# Fitting a nanobody to a toluene monooxygenase

A lone histidine sits on a helix of our target, a toluene monooxygenase protein from the Terrabacteria group. Beside it lie a hydrophobic strand and a proline-rich stretch, which complete the site the nanobody covers. Every structure and effect described here comes from prediction, with no binding measured.

Target sequence: MPTSTSGQKSTASRQRPRGQKEVRMPDPQPVPINAKFDDDFVTQLVVVLNTDTMREVAIKVAQHVVGKRVPKRDADMAVRYQGRVLSADMTVAEAGIAPLQNVYVDWVEKGVTP

Starting nanobody: QVQLVESGGGLVQAGGSLRLSCAASGATESIIAFTWFRQAPGKEREFVAAVESNDGIATYLPSVKGRFTISRDNAKNTVYLQMSSLKPEDTAVYYCGGFDAERPSSSFLPDYWGQGTQVTVSS

Here is the predicted structure of the unmutated complex.
């Protein structure tokens, strides 16, 4: 016998799934970072979003220097933060990168996956 | 001291276009990026776009990318937001902001803000 329910009918208390059980994506926020690209001799302030992946961060940083101070290479890029190379799919928020922190982008050989 | 003053807001039909301006004055040399944020009634202020002071490279909220363009005229010390293909959900007060490289900040929000300009998109 179903049961209905103590309580609940409901309703009443019900079942309402309260809430927001689904994970809400963080609102995009700008994060200025202090970025240095491999083989470059200067550090630059670059704006990324907290929702950008490390792949997107690398592309944005490269935009500032590759084909200018740094020659283009047929190579992939990886982001290094606090001494660790981060996964390409990790976001700025997941990495805990805060405004004005140092972020490095290095060339990596294609076909060599971390 | 930095002052940011927005202008160019108004009423426009869905699908229309509008250009916002933000005139910057004062000690603006340490501002590394200018931003636009917006706030709809009853909602929190939302990032829209940023432009870097040095290179003019822009970053956008994904939902406006392709419809909005942020730019800067260094000679006039003015930042623009060209909005096209406007939708009713773009209705908000739009605020210009600035990030200062010389001030410590643990906040993800700009250090300077303007007073805002209203944009209303009718359906």
């Amino acid at each position: 016998m179903p049961t209905s329910t103590s309580g609940q009918k409901s309703t009443a208390s019900r079942q309402r799934p309260r809430g927001q059980k689904e994970v809400r994506m963080p609102d995009p926020q700008p994060v200025p970072i202090n970025a240095k690209f491999d083989d470059d001799f200067v550090t630059q302030l670059v704006v990324v979003l907290n929702t950008d992946t490390m792949r997107e961060v690398a592309i944005k940083v490269a935009q500032h220097v590759v084909g200018k101070r740094v020659p283009k290479r047929d190579a992939d890029m990886a982001v290094r933060y606090q001494g660790r190379v981060l996964s390409a799919d990790m976001t700025v928020a997941e990495a805990g990168i805060a405004p004005l922190q140092n972020v490095y982008v290095d060339w990596v050989e294609k076909g060599v996956t971390p | 001291q930095v002052q940011l003053v927005e202008s160019g807001g108004g009423l426009v039909q869905a699908g229309g276009s509008l250009r916002l301006s933000c005139a910057a004055s004062g000690a603006t040399e340490s501002i590394i990026a200018f931003t636009w944020f917006r706030q709809a009634p009853g909602k929190e202020r939302e990032f829209v776009a940023a432009v870097e002071s040095n290179d003019g490279i822009a970053t956008y909220l994904p939902s406006v990318k392709g419809r909005f363009t942020i730019s800067r005229d260094n000679a006039k010390n003015t930042v623009y937001l060209q909005m096209s293909s406007l939708k009713p959900e773009d209705t908000a007060v739009y605020y210009c902001g600035g990030f200062d490289a010389e001030r410590p900040s643990s906040s993800f929000l700009p250090d300077y803000w303007g007073q805002g300009t209203q944009v209303t998109v009718s359906s």

Numbering is sequential along each chain, with no antibody scheme. Residues belong to the nanobody unless marked as the target's.

At the start, CDR2 spans the strand and helix. E52 lies against target V46, V47 and the histidine, H64, hydrogen bonding to that histidine and to the backbone of target V47. T59 bonds to the same backbone residue, T59 and A58 both bond to target K60, and I57 leans on the helix. Framework F37 and F47 join CDR3's F99 around target P30.

## Step 1

D55L in CDR2 and F99H in CDR3 give a large predicted loss. L55 reaches target Q63, but the more polar H99 gives up the phenylalanine's contacts with target P30 and P32. The nanobody shifts, and E52 loses its hold on the strand.

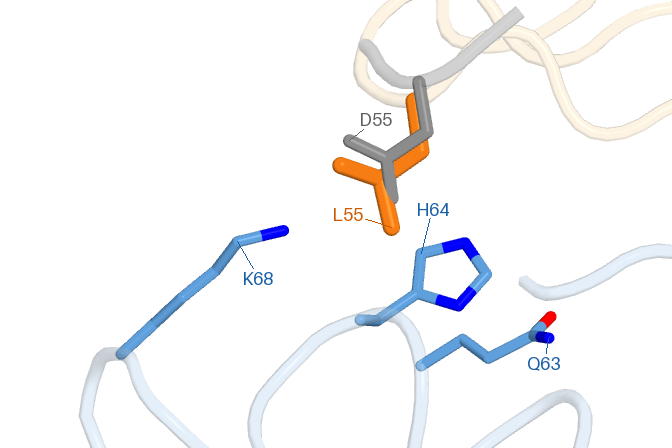
D55L near target Q63, H64 and K68, with the old binder laid onto the new pose (old side chain gray, new orange, target blue). Each close-up shows one of several predicted models, with close polar atoms joined by dashes; the text counts only contacts that most of the models share.

## Step 2

E52W, F99T, R103Y and F108I are predicted to diminish binding greatly. No reliable pose emerges, so the new contacts are unknown. Crowding the E52 site with tryptophan while removing two aromatic rings from CDR3 is a plausible cause.

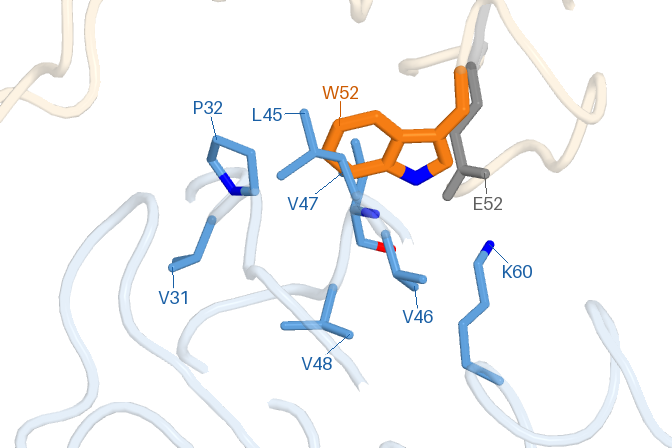
E52W laid onto the earlier pose, near target L45, V46, V47 and K60.

## Step 3

With A33P, D55T, F99V and L109F, the nanobody is a far poorer predicted binder. Again it cannot be placed with confidence. Only F99 has substantial target contacts beforehand, which casts suspicion on its replacement, although proline could also distort CDR1.

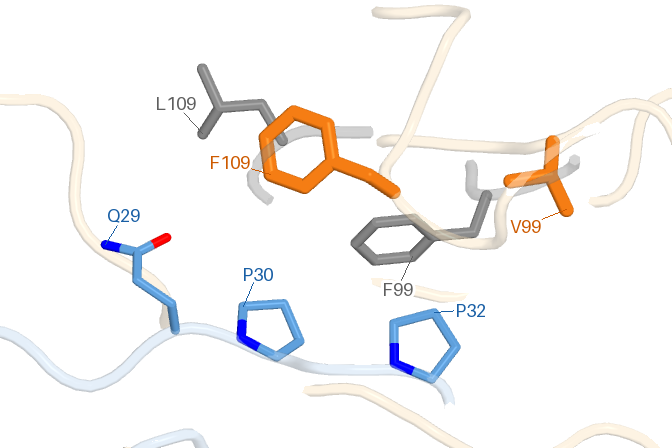
F99V and L109F laid onto the earlier pose, beside target Q29, P30 and P32.

## Step 4

A58L, T59D, R103H and L109I leave predicted binding about level. D59 forms a salt bridge with target K60, but loses the bond to the strand backbone and approaches the like charge of target D52. Position 58 also loses its hydrogen bond as the pose shifts. Gains and costs may cancel, and the starting sequence remains the working design.

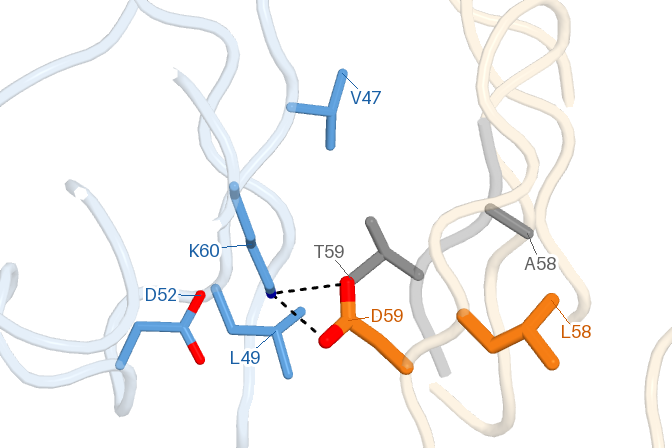
T59D and A58L with target V47, L49, D52 and K60.

## Step 5

For I32L, I57L, F108L and L109M, the predicted effect is negative. In CDR1, L32 keeps target L45 but loses target P32. L57 trades target K60 for Q63, and L108 trades target V31 for Q29. All four positions stay hydrophobic, so side-chain shape probably matters.

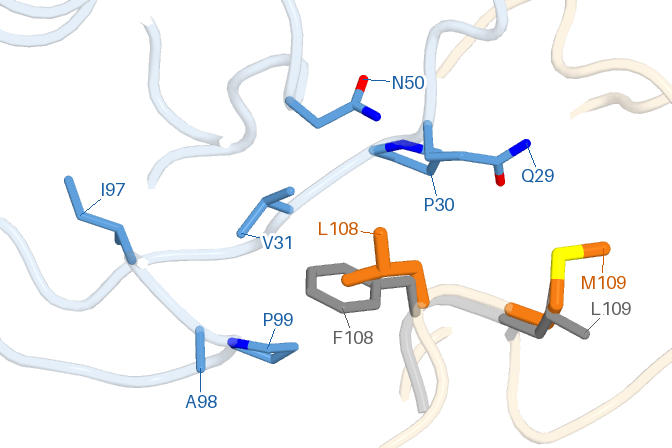
F108L and L109M near target Q29, P30, V31 and P99.

## Step 6

Combining I32L, E52M, T59N and F108Y produces a predicted loss. N59 and Y108 retain most of their predecessors' contacts, while L32 again misses target P32. M52 covers the same surface as glutamate but makes neither of its hydrogen bonds, which may account for part of the decline.

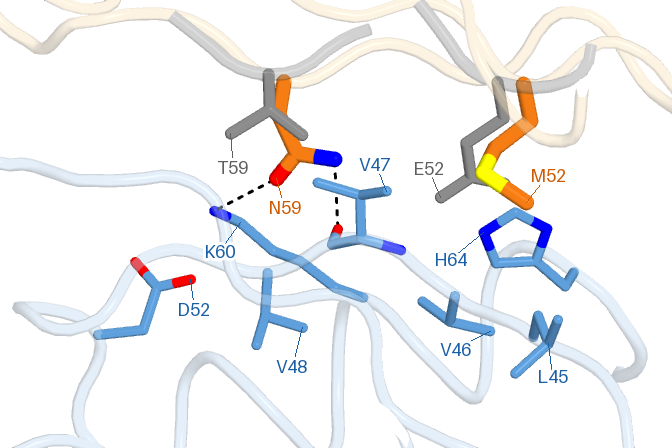
E52M and T59N against target V46, V47, K60 and H64.

## Step 7

I57L with L109F makes a poorer predicted binder. L57 moves from target K60 toward Q63 while staying on the histidine, and F109 only grazes target Q29. The pose shifts, costing A58 its backbone hydrogen bond and I32 its contact with target P32.

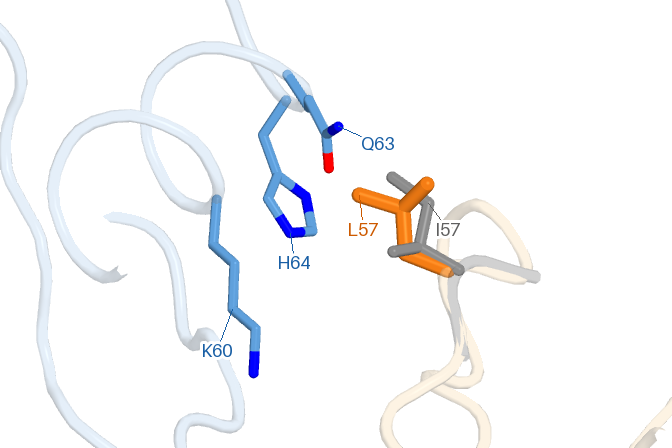
I57L beside target K60, Q63 and H64, with the old binder laid onto the new pose.

## Step 8

I57L, now with L109N, is predicted to diminish binding. L57 contacts only target H64, and N109 has no lasting partner. Three losses now share I57L, suggesting that leucine suits this helix poorly, although position 109 changes in all three too.

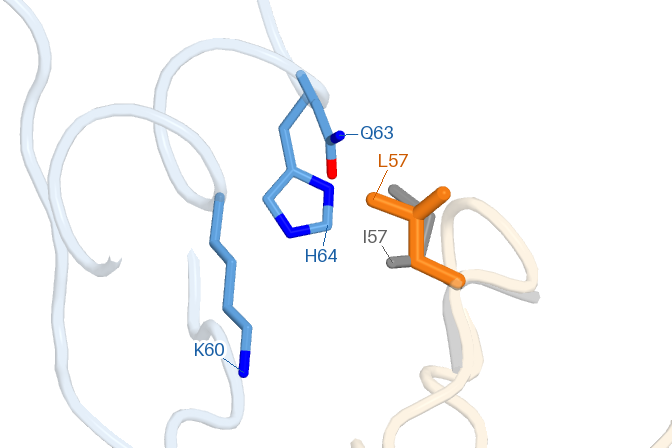
I57L facing target K60, Q63 and H64.

## Step 9

I57F and F108P give a large predicted gain, and both enter the working design. F57 rests on target Q63 and H64, and D55 settles against that histidine. P108 only brushes target P30 and P99, whereas F108 lay against target V31 and P99. The hydrogen bonds from A58 and T59 to target K60 disappear, so they seem dispensable.

Leucine at 57 reaches the same two helix residues without benefit, so a flat aromatic ring may fit the histidine better. Proline might also help by stiffening CDR3. The two contributions cannot be separated.

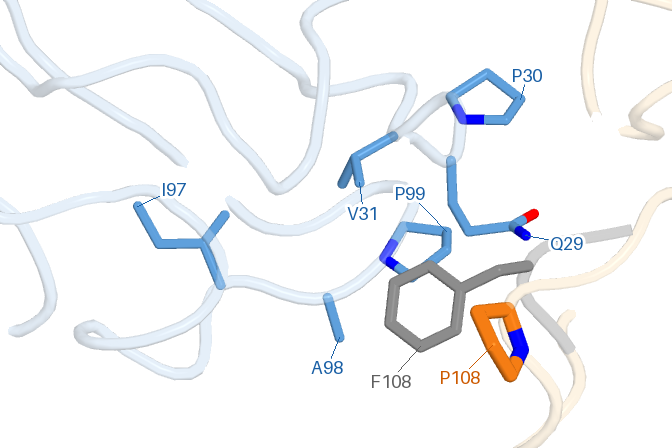
F108P near target P30, V31 and P99.

## Step 10

The predicted effect of S30G, D55S, S105T and S106N is positive, and all four are carried forward. S55 touches target H64 more lightly than aspartate does, and the other three positions make no stable contact before or after. R103 gains a contact with target L100, but the local changes offer little explanation.

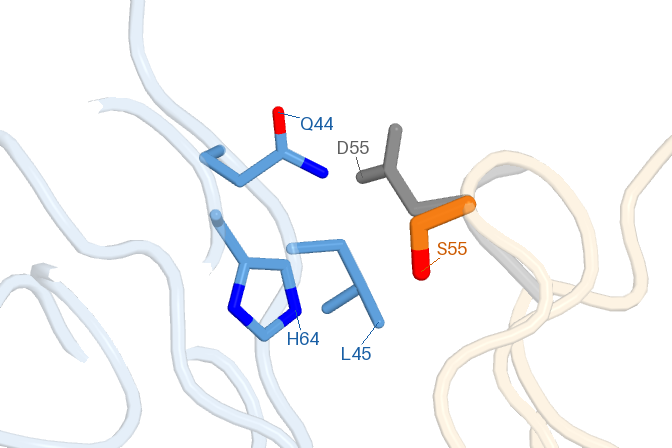
D55S beside target Q44, L45 and H64.

## Step 11

A33G, S55L, F99W and R103K make a much poorer predicted binder than the new working design. W99 keeps target P30 but exchanges target P32 for V47, and K103 lets go of target P99 and L100. E52 loses its backbone bond in a shifted pose, perhaps because the larger ring intrudes on the strand. Step 1 shows a similar shift and also has L55, so that leucine is another suspect.

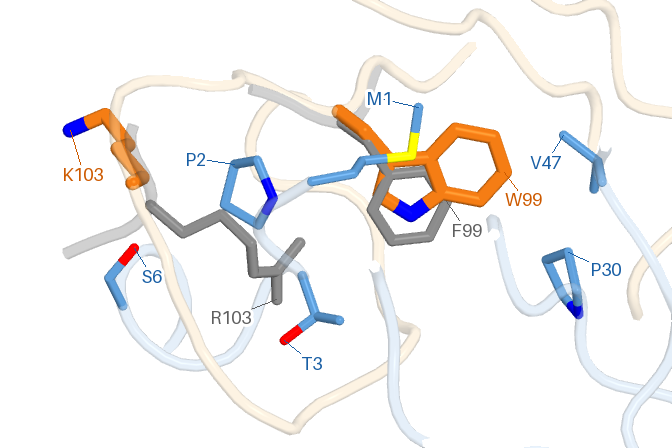
F99W and R103K with target P30, V47 and N-terminal residues, the old binder laid onto the new pose.

## Step 12

F57G, T59V, F99Y and S107L bring a predicted loss. Glycine leaves position 57 with nothing to lay on the helix. V59 fits against the strand but lacks the hydroxyl to bond with its backbone. Y99 keeps both proline contacts and L107 reaches target P99, apparently without making up the difference.

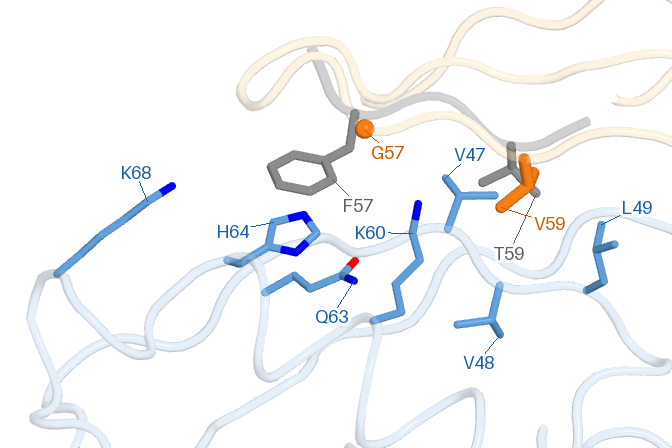
T59V and F57G near target V47, L49, K60, Q63 and H64.

## Step 13

Together, E52L, F57Q, F99I and A101M are predicted to diminish binding sharply. The nanobody adopts a different pose: L52 moves to target V31 and P99, and Q57 to target A98 and P99. With both its glutamate and its ring gone, CDR2 seems to have too little holding it at the strand and helix.

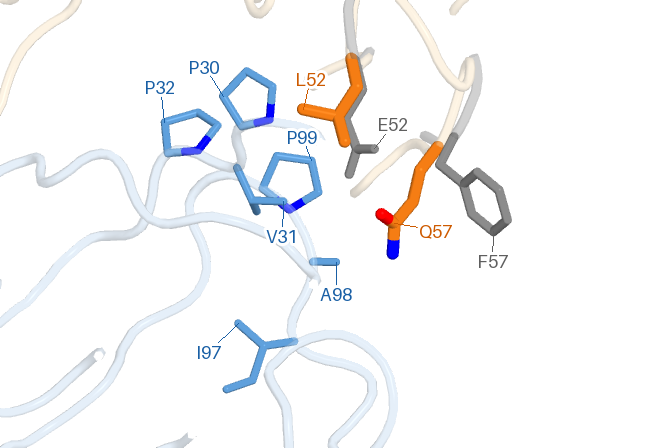
E52L and F57Q near target V31, A98 and P99, with the old binder laid onto the new pose.

## Step 14

For T35N, S55D, T59F and R103Y, the predicted effect is strongly negative. The pose is too uncertain to read contacts from. T59 normally sits close enough to the strand to bond with its backbone, so a bulky phenylalanine may not fit, though the other substitutions could contribute.

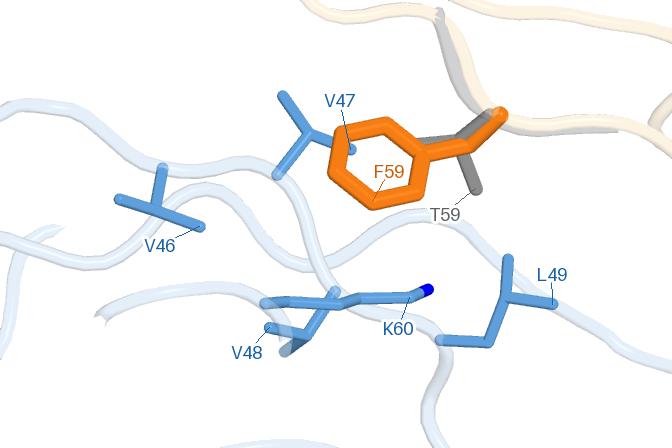
T59F laid onto the earlier pose, beside target V47, L49 and K60.

## Step 15

A101K and P104I make no appreciable difference to predicted binding and are not kept. Position 101 skims target L100 either way, and 104 stays out of steady contact. Such peripheral CDR3 positions appear to tolerate quite different chemistry.

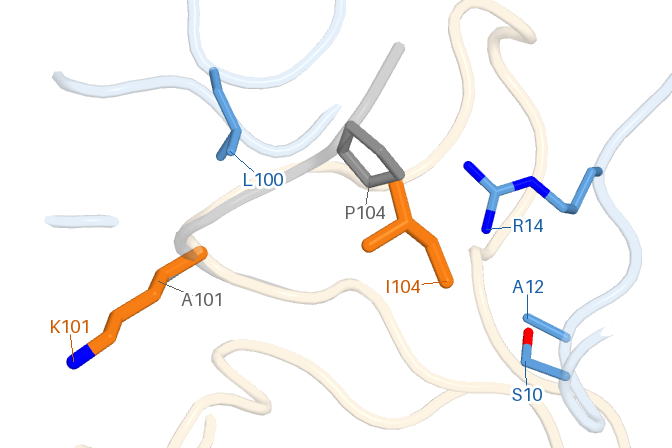
A101K and P104I with target S10, A12, R14 and L100, the old binder laid onto the new pose.

## Step 16

The predicted effect of E29D with P104I is neutral, so the working design stands. Neither position engages the target before or after, and the shorter aspartate preserves the charge in CDR1.

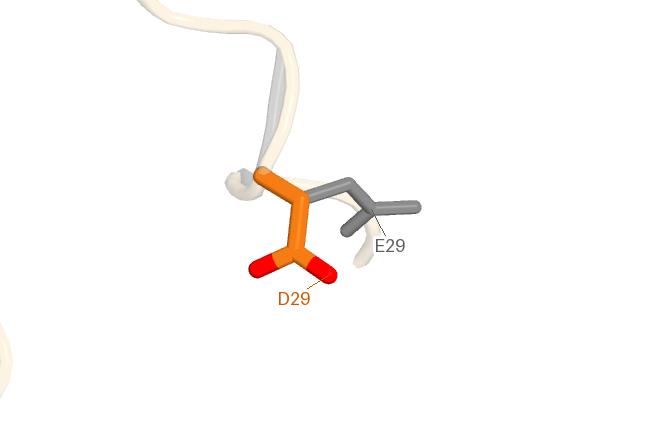
E29D, with no target residue close enough to draw.

## Step 17

T35V and E52I lead to a large predicted loss. V35 merely grazes target P30. I52 still lies along target L45, V46 and V47, but loses the histidine and both hydrogen bonds, and the shifted pose takes F57 off target Q63. Even a hydrophobic strand has a polar backbone, and hydrophobic contact alone seems a poor replacement for bonding to it.

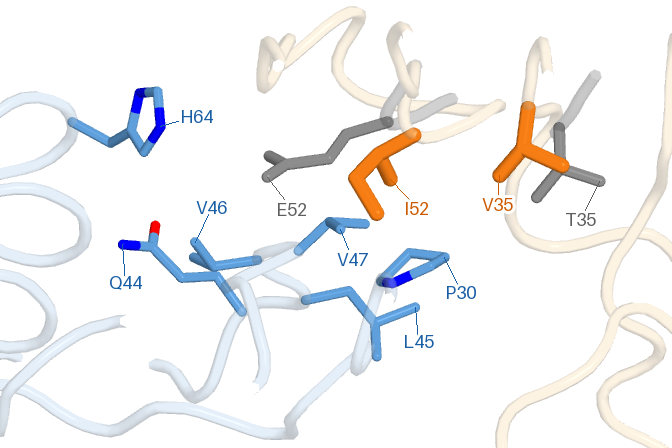
E52I and T35V with target P30, L45, V46, V47 and H64.

## Step 18

The variant with E52L, S55Q, T59V and F99M is a far poorer predicted binder. L52 and V59 both touch the strand, but neither bonds to the backbone of target V47. The pose shifts, and both M99 and F37 lose target P30. Weakening the polar and aromatic anchors together probably explains the drop.

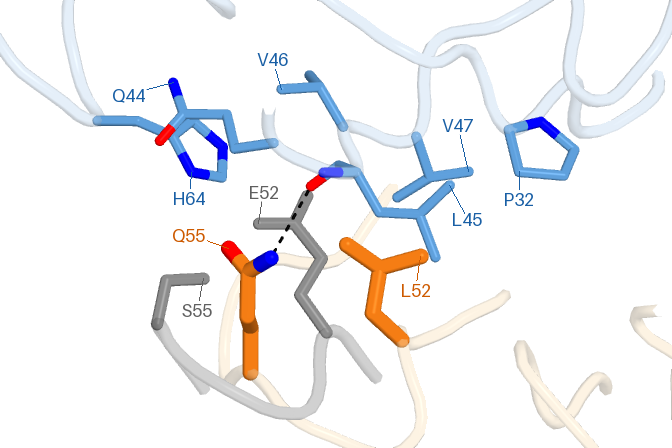
E52L and S55Q near target Q44, L45, V46, V47 and H64.

## Step 19

I32Y and F99Y are predicted to diminish binding. Y32 adds a contact with target P32, but Y99 loses target P30, E52 loses target L45, and R103 loses target L100. Since Y99 holds both prolines in step 12, the two tyrosines may be crowding each other here.

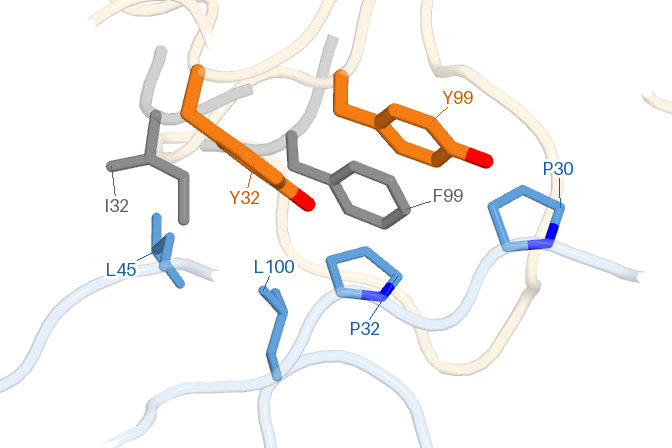
I32Y and F99Y beside target P30, P32, L45 and L100.

## What the predictions favor

The best design is the one from step 10, a far better predicted binder than the start, with a confidently modelled interface. It carries S30G, D55S, I57F, S105T, S106N and F108P.

Final nanobody: QVQLVESGGGLVQAGGSLRLSCAASGATEGIIAFTWFRQAPGKEREFVAAVESNSGFATYLPSVKGRFTISRDNAKNTVYLQMSSLKPEDTAVYYCGGFDAERPTNSPLPDYWGQGTQVTVSS

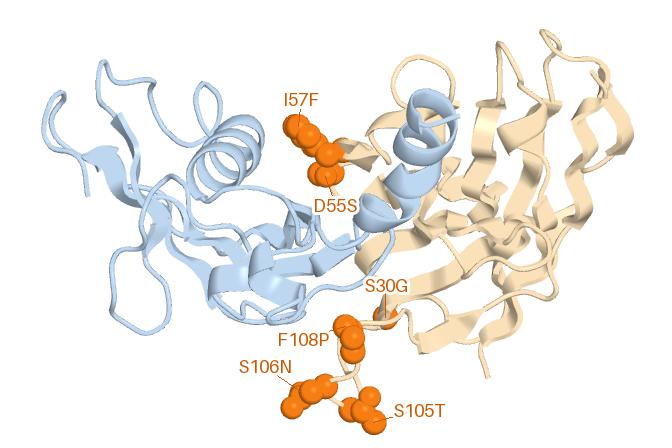
The final complex, with the target pale blue, the nanobody pale orange and side chains that differ from the start as orange spheres.

Along the strand, the predictions favor polar side chains that both pack and hydrogen bond: glutamate at 52, bonded to target H64 and the target V47 backbone, and a small residue such as threonine at 59. Against target Q63 and H64, they favor phenylalanine at 57, whose gain is seen only together with proline at 108.

The target's prolines are best met by aromatic rings, with F37, F47 and F99 around target P30 and F99 also on target P32. At the edges, I32 covers target L45 and L100, L61 meets target P28, and R103 lies on target P99 and L100.

The predictions argue against hydrophobic replacements at 52, leucine or glycine at 57, a bulky ring at 59, and any of the tested replacements for F99. Because substitutions always come in groups, these preferences are inferences, firmest at 52 and 99, where many different replacements all accompany predicted losses.